Designing a minibinder against CusR

The starting design was a 63-residue minibinder directed at the bacterial transcriptional regulatory protein CusR. All structures and binding outcomes described here were computed, and none was measured in an assay.

Target sequence: MRILVIEDEPDLARHIAAALTRQGHTTAVRKDGLEGLNAALDTRPDLIVLDVNLPSLDGFSVLSRLRRQHVDSRVIILTARGDVESRVKGLTSGADDYLAKPFSMDELVARVQVLGRRGGTLNETDILEAGDLVMDVPHRKLTRHGEKIELSPREFEVLQIFMREPGRTFTRDEICERIWQREHQYDTRTVEIFIMRLRKKLEVDGRPALIQTVRGVGYQLIKPE

Starting design: SNEYADFSLEMVRDLGQFVVANVRDKAAAQRELNNLLRRWEAGEDREEIMDDFVDWIEYHLFN

Backbone model:
Amino acid sequence: MRILVIEDEPDLARHIAAALTRQGHTTAVRKDGLEGLNAALDTRPDLIVLDVNLPSLDGFSVLSRLRRQHVDSRVIILTARGDVESRVKGLTSGADDYLAKPFSMDELVARVQVLGRRGGTLNETDILEAGDLVMDVPHRKLTRHGEKIELSPREFEVLQIFMREPGRTFTRDEICERIWQREHQYDTRTVEIFIMRLRKKLEVDGRPALIQTVRGVGYQLIKPE
Amino acid sequence: SNEYADFSLEMVRDLGQFVVANVRDKAAAQRELNNLLRRWEAGEDREEIMDDFVDWIEYHLFN
Repeated sequence: MRILVIEDEPDLARHIAAALTRQGHTTAVRKDGLEGLNAALDTRPDLIVLDVNLPSLDGFSVLSRLRRQHVDSRVIILTARGDVESRVKGLTSGADDYLAKPFSMDELVARVQVLGRRGGTLNETDILEAGDLVMDVPHRKLTRHGEKIELSPREFEVLQIFMREPGRTFTRDEICERIWQREHQYDTRTVEIFIMRLRKKLEVDGRPALIQTVRGVGYQLIKPE
Repeated sequence: SNEYADFSLEMVRDLGQFVVANVRDKAAAQRELNNLLRRWEAGEDREEIMDDFVDWIEYHLFN
């Protein structure tokens, strides 16, 4: 998950970020409530670890503003022990969980993991579905209407991008950035060729192409029906 | 439908030379590209040539 840590105490922020990074999460840290709010609005993280006591803008004010802006990131509030008013205020302000200080990093990690699991662990890691397309990500298998389709490694990765967000338009540069290693130079015309190969492989038995060109923008996977 | 209809010989040559410039075994990649271009100019099946070109790109840029 992409996790934003909003915590002004530098040692605590470092320990939280390190613990979450060791679990395979991508972490960012902000040490100020206003900076944290702006980062959350800009990046829309999957989860926010949010201390109540922050400079410039307290954590409840940050959460309230995020929810008014329709940011649906999961939020864990860090609270002082015994602060009943803060817990009630956190629940009424749209927090998903809270954790009283002092806490262990193992306890924080466990709560983050629980909230991540509620976000659809099986669907994110195992099977993707878009209309009559079914992708088994771990086994790198694709079927359309029950018929197996053979894809190259790069064709599979490109299609997976679309199948995780059906109907979203991806630019050629976005596709390149997600599938090419940064140390390689790339030409966005390679994306065009892989898209054309995918279209050819996906058009079986007169079934319509699912990948559309959005002229001047990029490509999208059409939502069936 | 011809999914490769918008690709020209010039585009294949240009993209092919970009790939050759960015690979370790330039001599092998260049010979393979030259063969694809010869097949195109000889009027061989364009769809088959383009499929081989895509496989060639993936092999040399990503492996």

Residues numbered up to 63 belong to the binder, and those with higher numbers to the target. The starting design met the target with its first and third helices and its N-terminal loop. Phe53, Val54, Ile57 and Phe62 of helix 3 covered a hydrophobic patch formed by Ile193 and Phe194. On the same helix, Glu47, Asp51 and Asp55 made salt bridges to the basic pair Arg197 and Lys200, while Glu58 hydrogen-bonded to Ser152 and the backbone of Arg154. Met11, Leu15 and Phe18 of helix 1 lay along the stretch from Gln185 to Ile193. In the loop, Tyr4 and Phe7 touched Met196, and Glu3 rested against Arg199 and Lys200, near Glu203.

1. With methionine in place of Leu15, predicted binding deteriorated relative to the starting design. Leucine had reached from helix 1 to Asp187, Arg189 and Ile193. The mutant could not be placed reliably on the target, so its contacts offered no explanation, although a flexible, unbranched chain may have fitted the site less well. Leucine was retained.

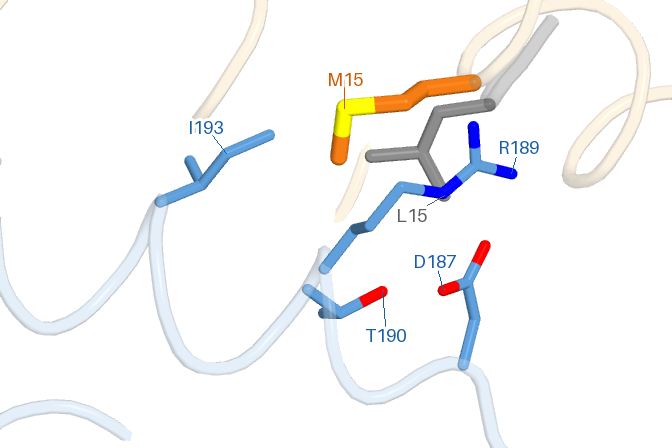
Methionine (orange) in place of the binder's Leu15 (gray), with target residues Asp187, Arg189, Thr190 and Ile193 in blue. Dashes in these pictures mark polar contacts in a single prediction; the description keeps to bonds found in a majority of the models.

2. The predicted effect of asparagine in place of Ser1 was that binding became neither stronger nor weaker. At the tip of the N-terminal loop, either residue only grazed Glu203. Elsewhere, Asp51 lost its salt bridge to Arg197 at no apparent cost. The swap was not kept.

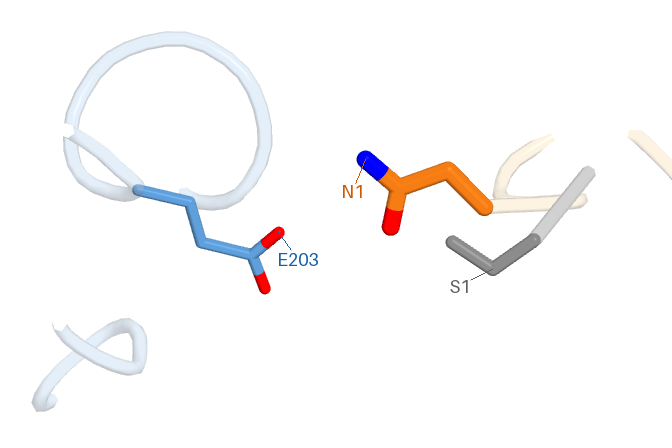
Asparagine in place of Ser1 near the target's Glu203, with the old binder laid onto the new pose.

3. The mutant with tyrosine in place of Glu3 was built from the starting design and was predicted to be much the stronger binder. Glutamate had lain against Arg199 and Lys200, but its negative charge sat close to that of Glu203. Tyrosine preserved both contacts, and it also packed against Glu203 and hydrogen-bonded to it. Exchanging a repulsion for a favorable polar contact probably accounted for the gain. This mutant became the best design so far.

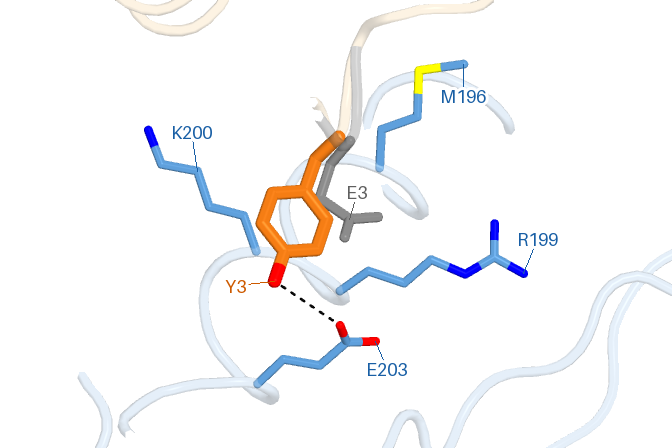
Tyrosine in place of Glu3 among the target's Met196, Arg199, Lys200 and Glu203, with the old binder laid onto the new pose.

4. For arginine in place of Phe18 together with phenylalanine in place of Val54, the prediction was greatly weakened binding. Phe18 had lain against Trp180, Gln185, Tyr186 and Asp187, and Val54 against Ile193, Phe194 and Arg197. No dependable pose emerged for the mutant. A charge at the first site or crowding at the second could have been responsible, but the pair did not separate these possibilities. Both swaps were dropped.

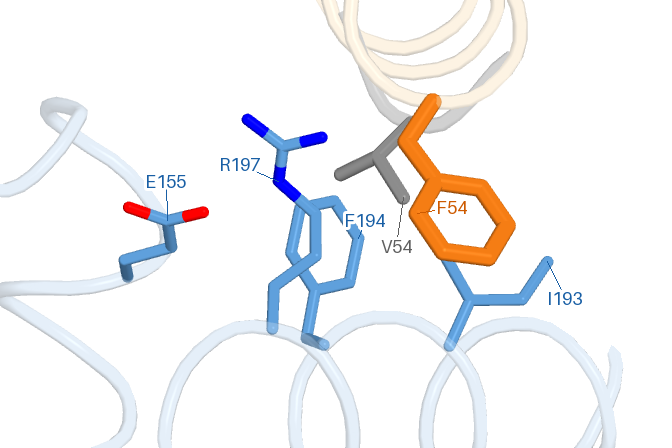
Phenylalanine in place of Val54, with the target's Glu155, Ile193, Phe194 and Arg197.

5. With serine in place of Val23, predicted binding improved over the best design so far. Valine, in the loop after helix 1, had made no lasting contact, and serine itself only brushed Arg182. New hydrogen bonds appeared elsewhere, however, from the backbones of the binder's Asn22 and His60 to Arg182, and from Asn22 to His184. The small polar residue may have let its surroundings settle closer to the target's loop. Ser23 was carried forward with Tyr3.

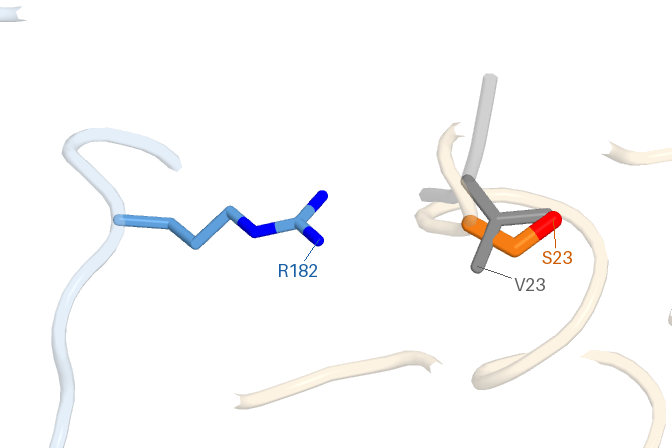
Serine in place of Val23, with the target's Arg182.

6. The expected effect of glutamine in place of Leu15 was weaker binding. In this background leucine had touched Asp187 and Arg189. Glutamine lay against Arg189 and Ile193 and hydrogen-bonded to Thr190, but Phe18 parted from Trp180 and Asn22 lost its bonds to Arg182 and His184. The new bond apparently did not repay the disturbance further along helix 1, and the swap was set aside.

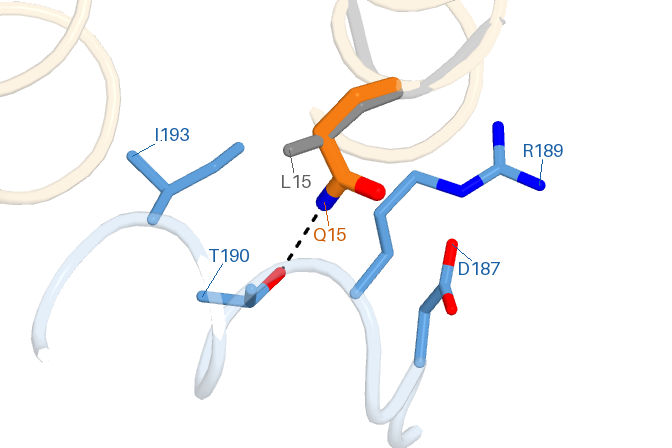
Glutamine in place of Leu15 beside the target's Asp187, Arg189, Thr190 and Ile193, with the old binder laid onto the new pose.

7. The mutant with glutamate in place of Arg24 was modelled as neither a stronger nor a weaker binder than the best design so far. The swap removed a positive charge from a binder loop near Arg182, but glutamate found no steady partner, and Tyr3 lost its hydrogen bond to Glu203. Either the repulsion had mattered little or the changes offset one another. Arg24 stayed.

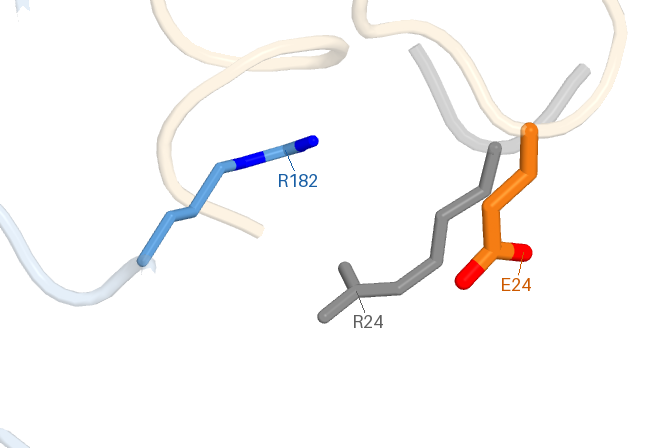
Glutamate in place of Arg24, with the target's Arg182.

8. For valine in place of Phe7 together with tryptophan in place of Phe62, the prediction was greatly improved binding. In the N-terminal loop, valine kept the contact with Met196 but gave up Ile193. Met11 gained contacts with Arg189 and Ile193, while Phe53 and Ile57 lost theirs with Ile193. At the end of helix 3, tryptophan lay against Arg154, Ile179, Trp180 and Phe194, as phenylalanine had, and also reached Thr190. A backbone hydrogen bond to Arg154 gave way to a bond with the backbone of Ile179. The larger ring and its NH donor plausibly suited this site, but neither swap was tested alone, so the credit could not be divided. Both were carried forward.

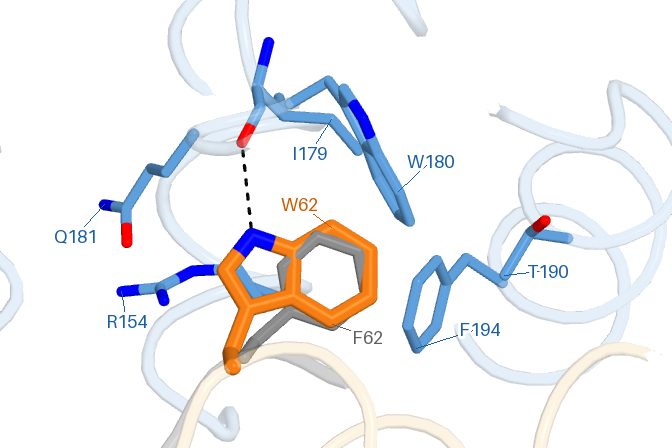
Tryptophan in place of Phe62, with the target's Arg154, Ile179, Trp180, Gln181, Thr190 and Phe194.

9. With asparagine in place of Phe18, computed binding deteriorated. The phenyl ring had spanned Trp180, Gln185, Tyr186 and Asp187. Asparagine hydrogen-bonded to the backbones of Gln185 and Asp187 and still touched Tyr186, but it did not reach Trp180, and Trp62 lost its hold on Ile179. New packing by Asn22, Met50 and Ile57 did not compensate. A broad ring seemed to serve better here than added hydrogen bonds, and Phe18 was retained.

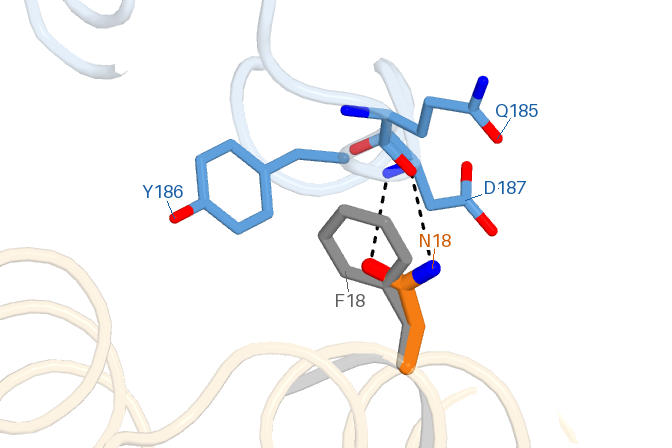
Asparagine in place of Phe18 beside the target's Gln185, Tyr186 and Asp187, with the old binder laid onto the new pose.

10. Glutamine in place of Leu15, now in the design carrying Val7 and Trp62, was predicted to weaken binding. Leucine's packing against Asp187 and Arg189 was replaced by hydrogen bonds to Asp187 and Thr190 and a contact with Ile193. Ile57 also reached Ile193, but Met11 left Arg189. An amide must shed water to enter an interface, and its new bonds may not have covered that cost. Leucine stayed.

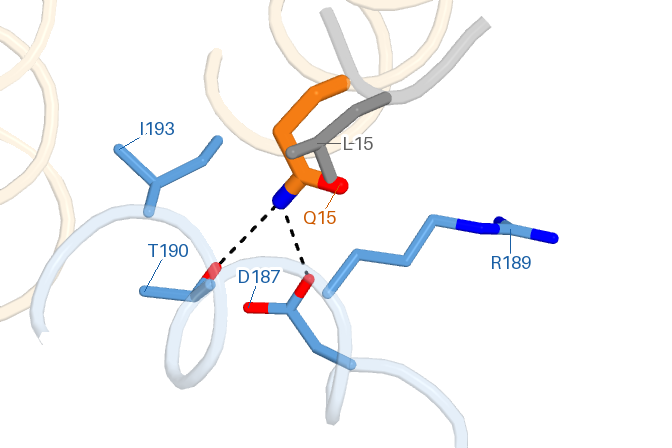
Glutamine in place of Leu15, with the target's Asp187, Arg189, Thr190 and Ile193.

11. The mutant with glutamine in place of Tyr3 was predicted to bind about as well as the best design so far. Glutamine no longer packed against Glu203, but it preserved the hydrogen bond to that residue and the contacts with Arg199 and Lys200, and it also touched Met196. This suggested that a neutral polar side chain of sufficient reach could serve without an aromatic ring. Tyr3 was kept.

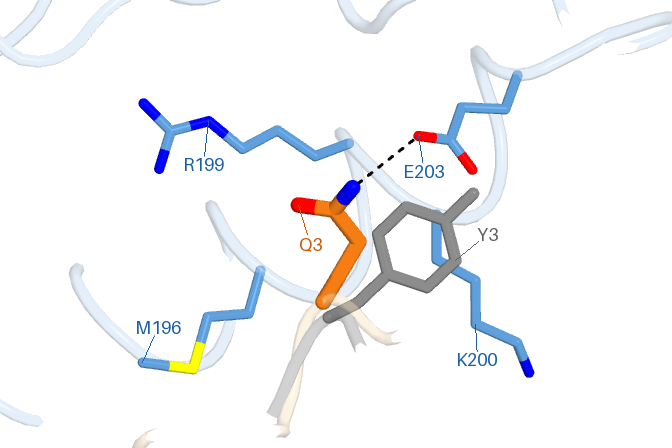
Glutamine in place of Tyr3, with the target's Met196, Arg199, Lys200 and Glu203.

12. For leucine in place of Phe18, the prediction was weakened binding. Leucine held on to Gln185 and Asp187 but lost the aromatic partners Trp180 and Tyr186, and a new contact between Ile57 and Phe194 did not make up the difference. Hydrophobic character alone appeared insufficient at this position, where the size and flat face of the ring probably mattered. The swap was dropped.

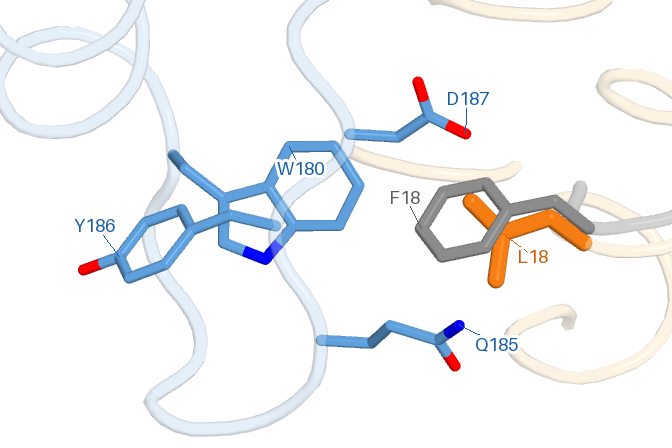
Leucine in place of Phe18, with the target's Trp180, Gln185, Tyr186 and Asp187.

13. With isoleucine in place of Tyr3, modelled binding deteriorated. Of tyrosine's partners, Arg199, Lys200 and Glu203, only Lys200 remained. Isoleucine is uncharged, like tyrosine and glutamine, but it is shorter and its side chain cannot donate a hydrogen bond. Avoiding a negative charge therefore seemed to be only part of what this position required. Tyrosine was retained.

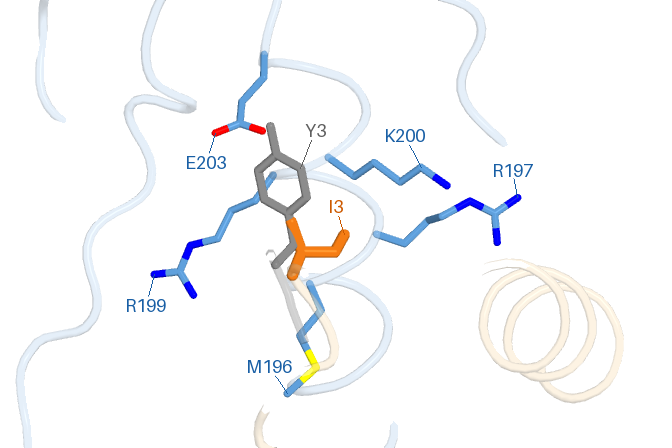
Isoleucine in place of Tyr3, with the target's Met196, Arg197, Arg199, Lys200 and Glu203.

14. Arginine in place of Phe18, this time alone, was expected to weaken binding. Arginine formed a salt bridge with Asp187, but it brought its charge close to Arg189 and gave up Trp180, Gln185 and Tyr186. Trp62 also lost its bond to Ile179 and its contact with Phe194. As with asparagine and leucine, the loss of the ring's broad packing was a likely cause, and the swap was not kept. The larger drop in mutant 4 hinted that phenylalanine at position 54 had done harm of its own, although the backgrounds differed.

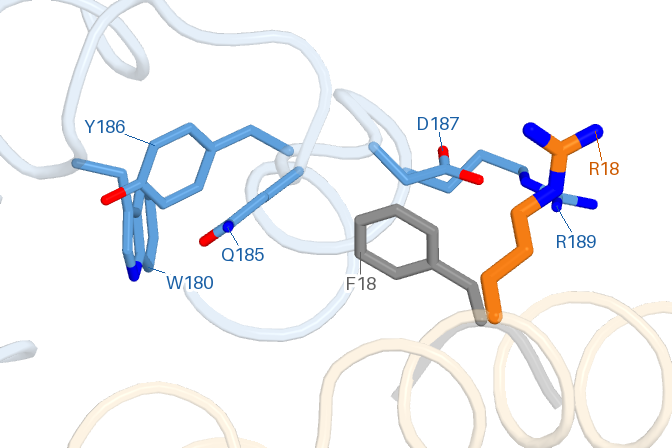
Arginine in place of Phe18, with the target's Trp180, Gln185, Tyr186, Asp187 and Arg189.

15. The mutant with proline in place of Leu15 was predicted to be a far weaker binder than the best design so far. Proline touched Arg189 and Ile193 but lost Asp187, and contacts shifted widely. Met11 and Val54 left Ile193 as Phe53 and Ile57 met it, Phe18 left Trp180, and Asp14 gained a salt bridge to Arg189. Proline lacks the backbone NH that a helix uses for hydrogen bonding, so distortion of helix 1 was a reasonable explanation. Leucine again stayed.

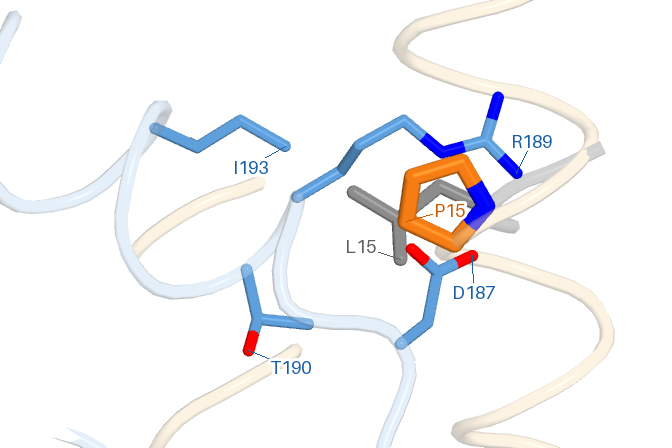
Proline in place of Leu15, with the target's Asp187, Arg189, Thr190 and Ile193.

16. For alanine in place of Asp14, the prediction was essentially unchanged binding. Both residues made only glancing contact with Arg189 from helix 1, so the aspartate had probably contributed little despite the opposite charge nearby. The swap was not carried forward.

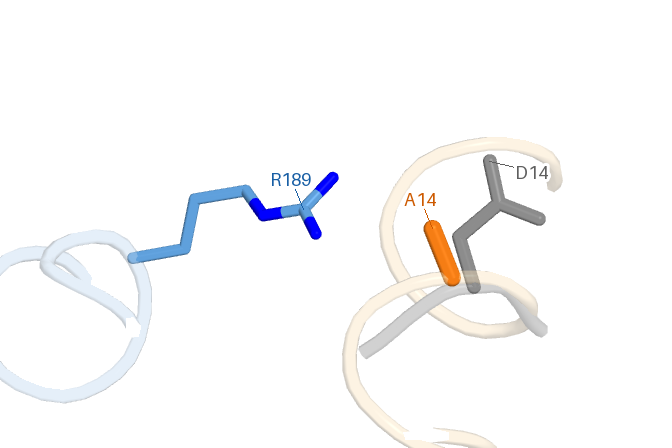
Alanine in place of Asp14, with the target's Arg189.

17. With glutamine in place of Tyr4, predicted binding deteriorated sharply. Tyrosine had rested on Met196, whereas glutamine made no persistent contact with the target. The neighboring Tyr3 also lost Arg199 and both its packing and its hydrogen bond with Glu203. Aromatic rings pair well with methionine, and this one may have anchored the loop so that Tyr3 could reach its partners. Tyr4 was retained.

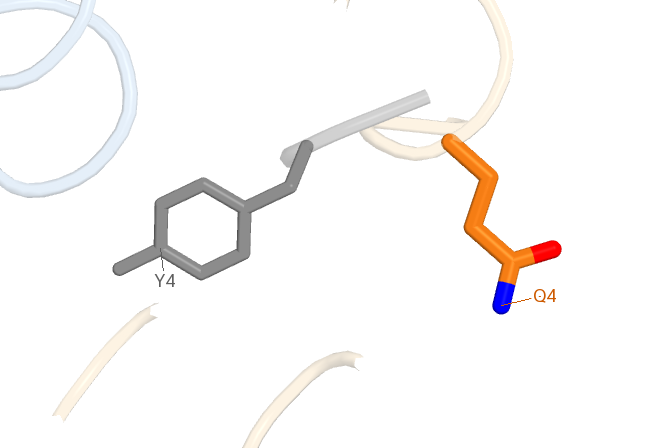
Glutamine in place of Tyr4, with the old binder laid onto the new pose and no target residue close enough to be drawn.

18. Glutamine in place of Glu58 was predicted to weaken binding greatly. From helix 3, glutamate had hydrogen-bonded to Ser152 and the backbone of Arg154 while lying against Arg154 and Phe194. Glutamine kept Ser152 and Phe194 and bonded to Glu155, but it lost Arg154 entirely, and Trp62 lost its bond to Ile179. Since the two side chains are similar in size, the difference probably lay in the carboxylate, which accepts hydrogen bonds at both oxygens and complements a nearby arginine. The swap was dropped.

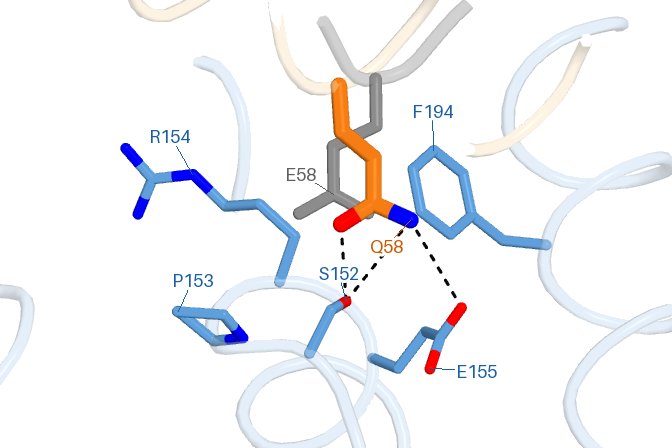
Glutamine in place of Glu58, with the target's Ser152, Pro153, Arg154, Glu155 and Phe194.

The best design overall was mutant 8, with tyrosine in place of Glu3, valine in place of Phe7, serine in place of Val23 and tryptophan in place of Phe62. It was predicted to bind far better than the starting design, and its interface was modelled with confidence.

Final design: SNYYADVSLEMVRDLGQFVVANSRDKAAAQRELNNLLRRWEAGEDREEIMDDFVDWIEYHLWN

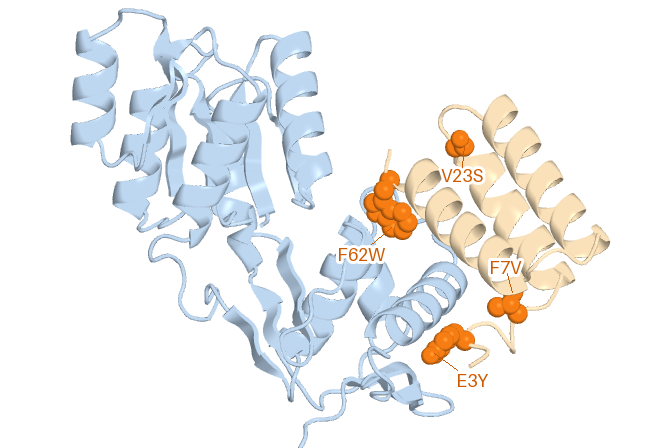
The whole final complex, with the target in pale blue, the binder in pale orange and the side chains that differ from the start as orange spheres.

The predictions favored a binder that covered the target's Ile193 and Phe194 with nonpolar side chains and met the surrounding basic residues with acids. On helix 3, this meant a compact Val54, a carboxylate at position 58, and Glu47, Asp51 and Asp55 facing Arg197 and Lys200, although those three were never varied. Tryptophan at position 62 and valine at position 7 were favored as a pair. On helix 1, leucine at position 15 and phenylalanine at position 18 outperformed every replacement tried, and serine was preferred to valine at position 23 in the following loop. The N-terminal loop did best with tyrosine at position 4 against Met196 and a long, neutral hydrogen-bond donor, tyrosine or glutamine, at position 3 beside Glu203. Positions 1, 14 and 24 tolerated the swaps made there.

The predictions argued against an acid or a short nonpolar side chain at position 3, a proline within helix 1, an amide at position 4 or 58, and, less certainly, extra bulk at position 54. At positions 15 and 18, they disfavored trading nonpolar packing for polar contacts, even when the new hydrogen bonds or salt bridge formed.